The target is RuvA from Vibrio cholerae serotype O1, a subunit of the complex that drives Holliday junction branch migration. The site spans several helices, loops and short stretches of strand, and mixes nonpolar side chains with a few charged ones.

Target sequence: MIGRLRGTLIEKLPPQILIEVGGIGYEVQMPMSCIYELPNIGEEAIIYTHFVVREDAQLLYGFNTVSERALFREVIKANGVGPKMGLAILSGMTANQFVTCVEKEDISTLIKLPGVGKKTAERLVVEMKDRLKGWGAGDLFTPATDAAPVDSTPVIAQNAQEEAMSALLALGYKPPQASKAVSQVAKAGMSSEELIREALKSMV

The binder is a nanobody, which starts as: EVQLQASGGGLVQAGGSLRLSCAASRSLLEFLPIGWYRQAPGKQRELVASIGILGSTYYPDSVKGRFAISRDNAENTVYLQMNSLKPEDTAVYYCNTFDAALEAFWGQGTQVTVSS

Residues are numbered sequentially along each chain, without an antibody numbering scheme. All structures and outcomes here come from computation, with nothing measured in the lab.

Problem: Step 1 makes the change I53E in the binder's CDR2 loop, where isoleucine rests against target P114. What does a negative charge do here?

Solution: Predicted binding is much weaker, and the complex cannot be modelled reliably. A likely reason is that glutamate must shed water beside a proline ring that offers it nothing in return. The starting sequence remains the working design.

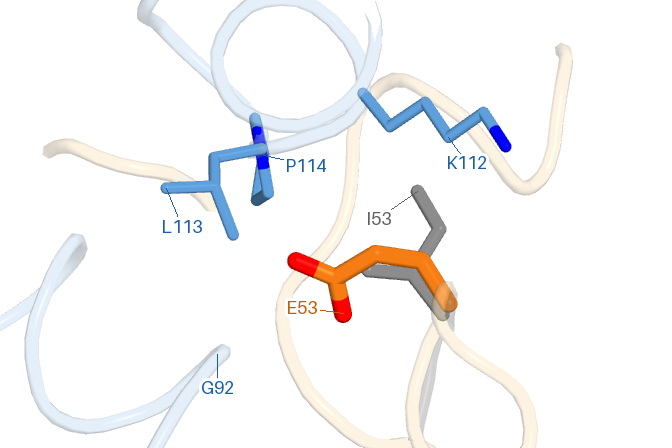
I53E near target G92, K112, L113 and P114, with the old side chain gray, the new one orange and target residues blue. In every panel, a dashed line is a polar contact in that particular model; the text follows the consensus of the predictions, so the two can differ.

Problem: Step 2 combines F31W, L54W and A101Q. Binder L54 lies against target M93, T109 and K112, while F31 only grazes target P114 and A101 brushes target K84. How do three larger side chains fare?

Solution: The variant scores far below the working design and is dropped. Its placement is uncertain. Tryptophan may be too bulky at position 54, but no single change can be blamed.

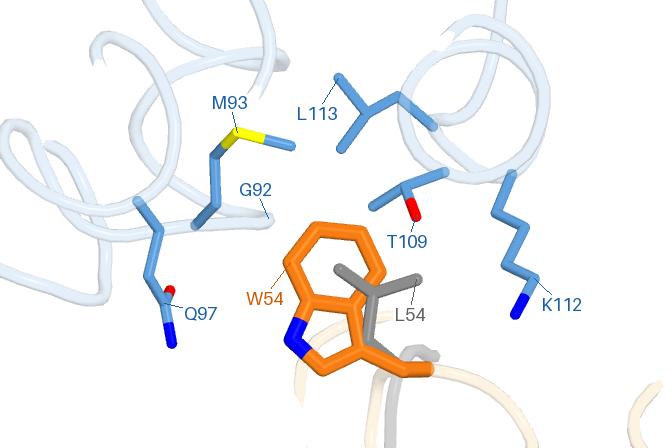
L54W among target M93, Q97, T109 and K112.

Problem: Step 3 tries L54Q, F98M and A100V. Binder L54 sits on the patch around target M93. In CDR3, F98 touches target P14, P15, M32 and S91, and A100 meets target P114. What happens when all three change?

Solution: Predicted binding is greatly reduced, leaving no trustworthy model of the contacts. Polar glutamine may suit the patch less well than leucine, though either CDR3 change could also be responsible.

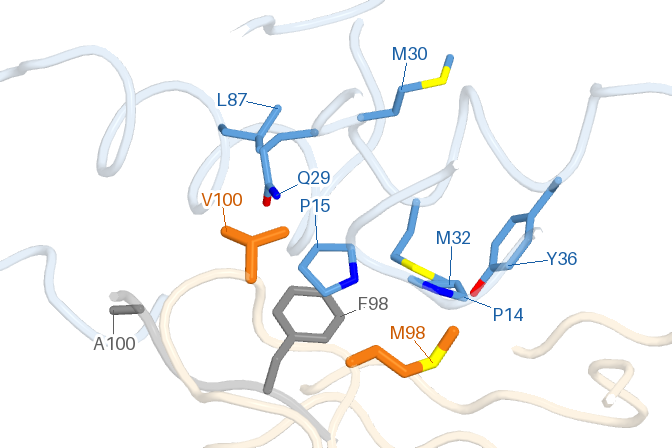
F98M and A100V, laid onto the working design's pose, with target P14, P15, M32 and L87.

Problem: Binder G52 has no side chain and no consistent contact with the target. What follows when step 4 makes G52L?

Solution: Predicted binding is essentially unchanged, so glycine stays. The leucine reaches target G92 and M93, but other contacts shift: binder I53 trades target P114 for K112, and binder L54 trades target K112 for Q97. Gains and losses plausibly cancel.

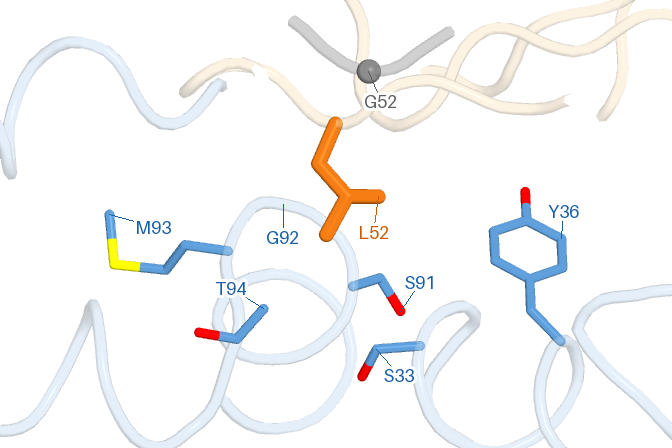
G52L beside target S91, G92 and M93.

Problem: Step 5 turns to CDR1, where binder L32 nestles against target A88 and P114. How does the aromatic ring of L32F compare?

Solution: It scores below the working design. Phenylalanine keeps both contacts and adds target S91 and G92, and the backbone of binder A101 gains a hydrogen bond to target K84. However, binder I53 loses target P114 and binder L54 loses target K112, which suggests that the ring fits at the expense of CDR2.

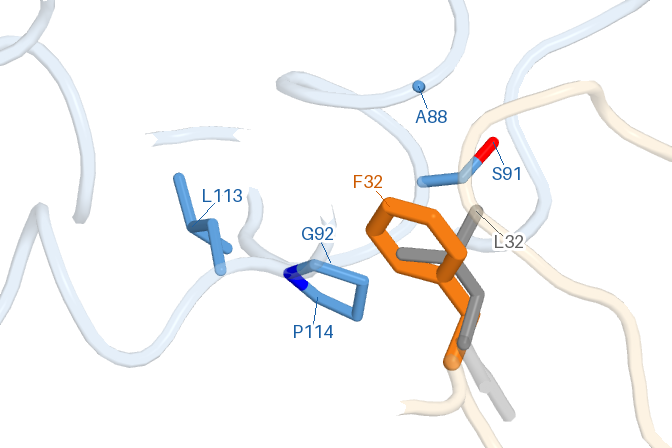
L32F with target A88, S91, G92 and P114.

Problem: Step 6 replaces the same leucine, next to target A88 and P114, through L32R. What is the effect of a long, positively charged side chain?

Solution: The change is predicted to diminish binding sharply, and no dependable arrangement of the two proteins emerges. Neither alanine nor proline can balance a charge, so arginine is probably costly to bury here.

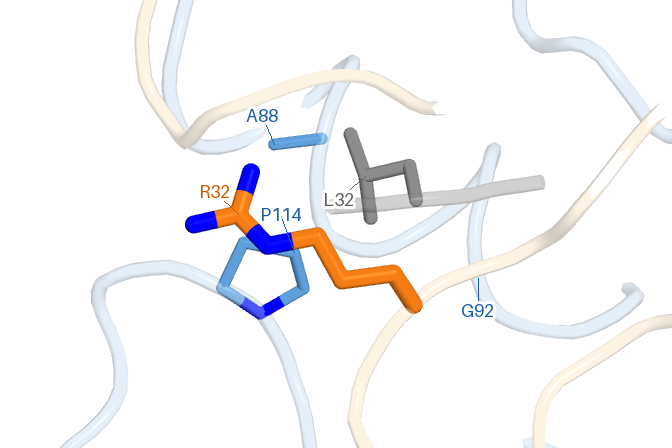
L32R near target A88, G92 and P114.

Problem: Step 7 brings L29S, Y58H and F98L. Binder L29 skims target P114, Y58 leans on target Y36, and F98 spans target P14, P15, M32 and S91. Where does this set land?

Solution: It scores about level with the working design and is not kept. Binder H58 stays against target Y36 and hydrogen bonds to its backbone and to target E37. Binder L98 retains target P15 and M32, and S29 remains peripheral. Among other shifts, binder S50 loses its hydrogen bond to target Y36. Opposing effects could be hidden in this tie.

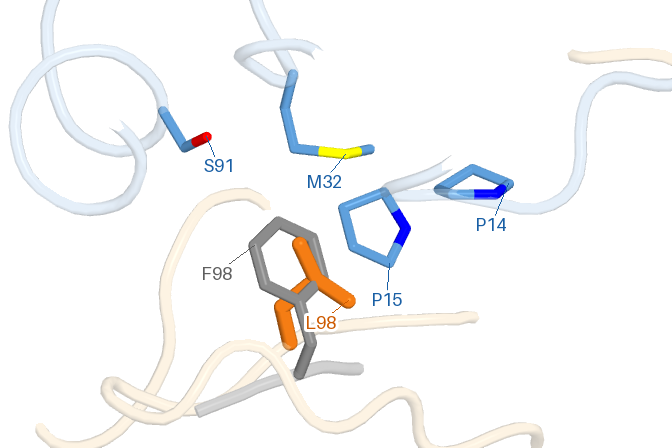
F98L with target P14, P15, M32 and S91.

Problem: Binder S50 both touches target Y36 and hydrogen bonds to it. What does S50L do in step 8?

Solution: Predicted binding is far weaker. Leucine contacts target M32 and Y36 but cannot supply the hydrogen bond. Since that bond also vanishes in step 7 without a net penalty, the extra bulk probably contributes to the loss.

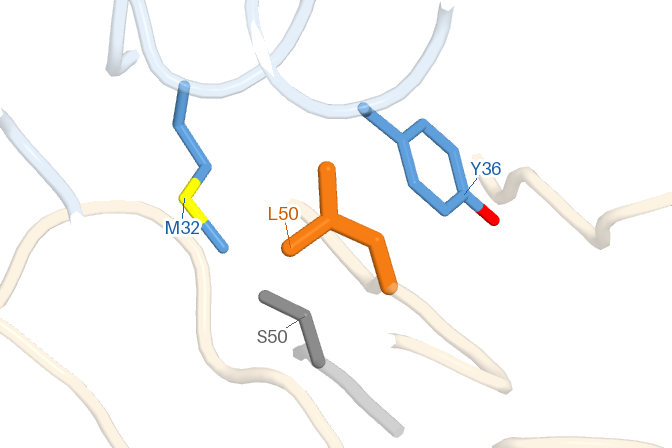
S50L next to target M32 and Y36.

Problem: Step 9 introduces S50Y, F98W and A101F. The old serine bonds to target Y36, the phenylalanine covers the patch around target P15 and M32, and the alanine just reaches target K84. How does the interface respond to large rings at all three places?

Solution: The variant scores far below the working design, with no reliable bound structure. Crowding is a reasonable guess, although the three effects cannot be separated.

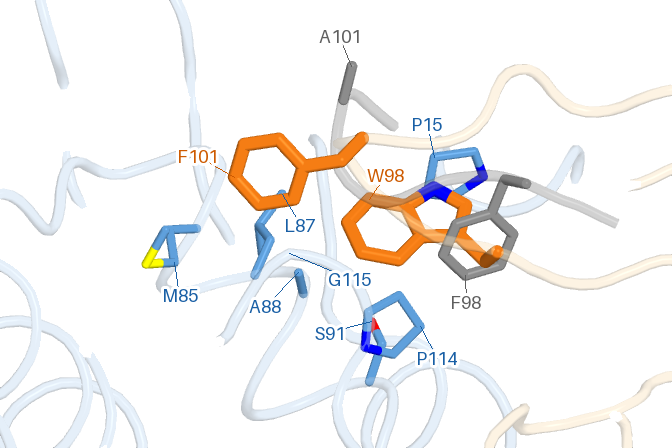
F98W and A101F with target P15, L87, A88, S91 and P114.

Problem: Step 10 returns to the binder leucine that meets target A88 and P114. How does the smaller side chain of L32T perform?

Solution: Predicted binding is severely reduced, and the nanobody's position becomes unclear. Threonine is shorter and more polar, so it likely covers this nonpolar spot poorly. The working design is still the starting sequence.

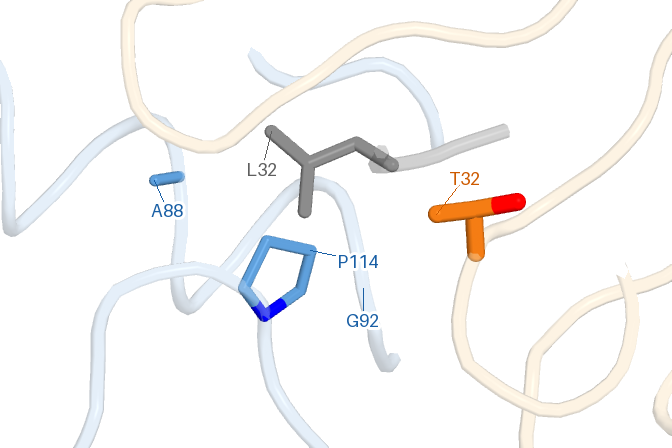
L32T beside target A88, G92 and P114.

Problem: Step 11 combines P33T, I34M and A100S. Binder P33 contacts target M32, I34 has no regular partner on the target, and A100 rests on target P114. What do these changes add up to?

Solution: Predicted binding is improved, and all three enter the working design. Binder T33 lightly brushes target M32, Y36 and S91, M34 stays out of the interface, and S100 still meets target P114. Meanwhile, binder F98 loses target S91 and binder L102 loses target K84. The contacts do not explain the gain, and no one change can take the credit.

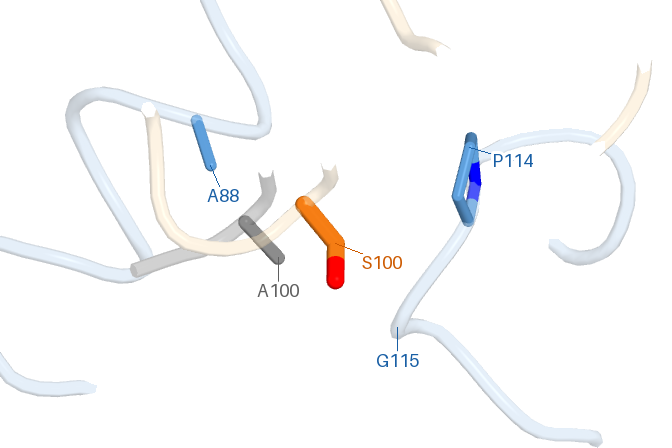
A100S near target A88, P114 and G115.

Problem: Step 12 adds L32F, Y58D and F98I. Binder L32 touches target A88 and P114, Y58 lies on target Y36 and now hydrogen bonds to its backbone, and F98 contacts target P14, P15 and M32. How does the new working design take them?

Solution: Together they are predicted to diminish binding greatly, and the model is too uncertain to show contacts. L32F is unfavorable alone in step 5 and may be again, while aspartate removes a ring from beside target Y36. None is kept.

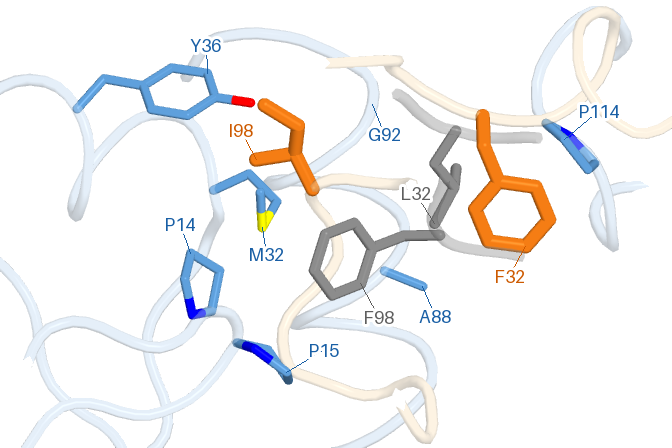
L32F and F98I, laid onto the working design's pose, with target P15, M32, A88 and P114.

Problem: Step 13 makes F98L alone, replacing the binder ring that sits against target P14, P15 and M32. What does leucine do without its companions from step 7?

Solution: Predicted binding is stronger, and F98L joins the working design. Leucine holds target P15 and M32, while binder W106 picks up target P14. Binder R45 gains target L13 and L102 regains target K84, although binder Q44 loses a hydrogen bond to the backbone of target I10. The smaller side chain may let the surrounding surface settle closer. The tie in step 7 could reflect the accompanying changes or the different background.

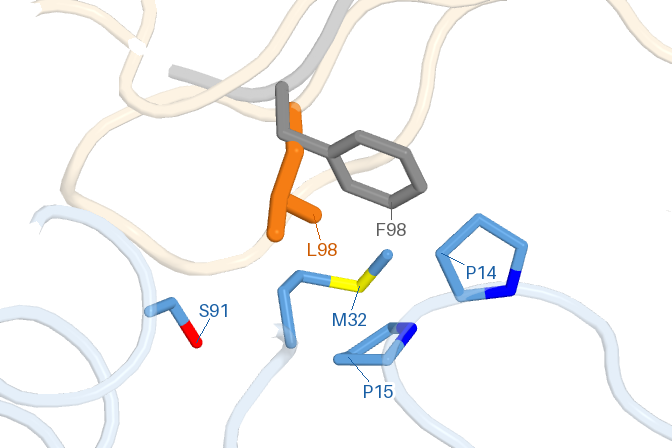
F98L among target P14, P15, M32 and S91.

Problem: Step 14 tries E30N, Y58I and S100L. Binder E30 grazes target P114, S100 rests on that same proline, and Y58 touches target Y36 and bonds to its backbone. What is the net effect?

Solution: The variant scores below the working design and is set aside. Binder N30 remains marginal, L100 covers target P114 and G115, and L102 gains target P15. Binder I58 touches target Y36 without the hydrogen bond, and I53 loses target P114. Losing the ring at 58 or adding bulk at 100 might outweigh the new contacts.

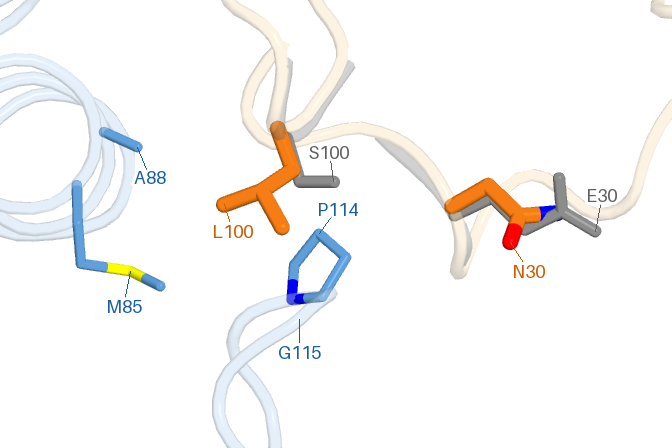
S100L and E30N with target M85, A88, P114 and G115.

Problem: Step 15 isolates Y58H. Binder Y58 meets target Y36 through both side chain contact and a bond to its backbone. How does histidine compare?

Solution: Predicted binding is about the same, so tyrosine stays. Histidine keeps the contact with target Y36 but not the hydrogen bond, which suggests that a ring matters more here than that bond does.

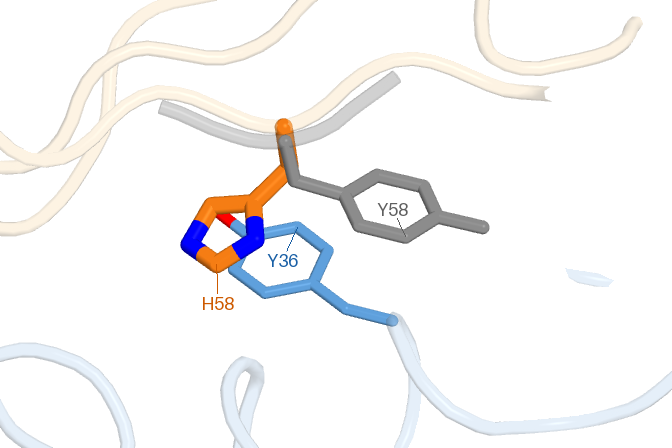
Y58H beside target Y36.

The best design overall comes from step 13 and carries P33T, I34M, A100S and F98L. It scores far above the starting design, and its interface is modelled with confidence.

Final sequence: EVQLQASGGGLVQAGGSLRLSCAASRSLLEFLTMGWYRQAPGKQRELVASIGILGSTYYPDSVKGRFAISRDNAENTVYLQMNSLKPEDTAVYYCNTLDSALEAFWGQGTQVTVSS

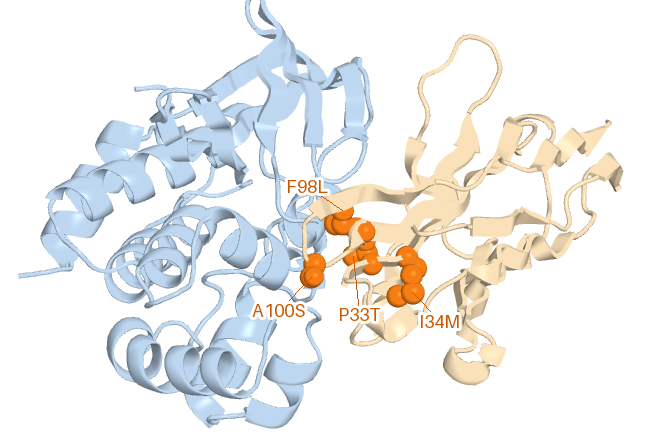
The final complex, with the target pale blue, the binder pale orange and the side chains changed by P33T, I34M, A100S and F98L as orange spheres.

For this face of RuvA, the predictions favor medium-sized nonpolar side chains at the main contacts. Binder L32 covers target A88, G92 and P114, and leucine outscores phenylalanine, arginine and threonine there. Binder L98 fits target P15 and M32, and is preferred to phenylalanine in a design carrying T33, M34 and S100, a trio supported only as a group. Binder I53 and L54 extend the nonpolar surface toward target P114 and M93. Binder L102 and framework residues such as Y37, L47 and W106 also contact the target, but alternatives to them are untested.

Around target Y36, the predictions favor a small, hydrogen-bonding serine at binder position 50 and a ring, tyrosine or histidine, at 58. They argue against arginine at 32, glutamate at 53 and bulk at 50. They also argue against enlarging a side chain just to touch more of the target, since G52L, L32F and S50L each do so without improving predicted binding.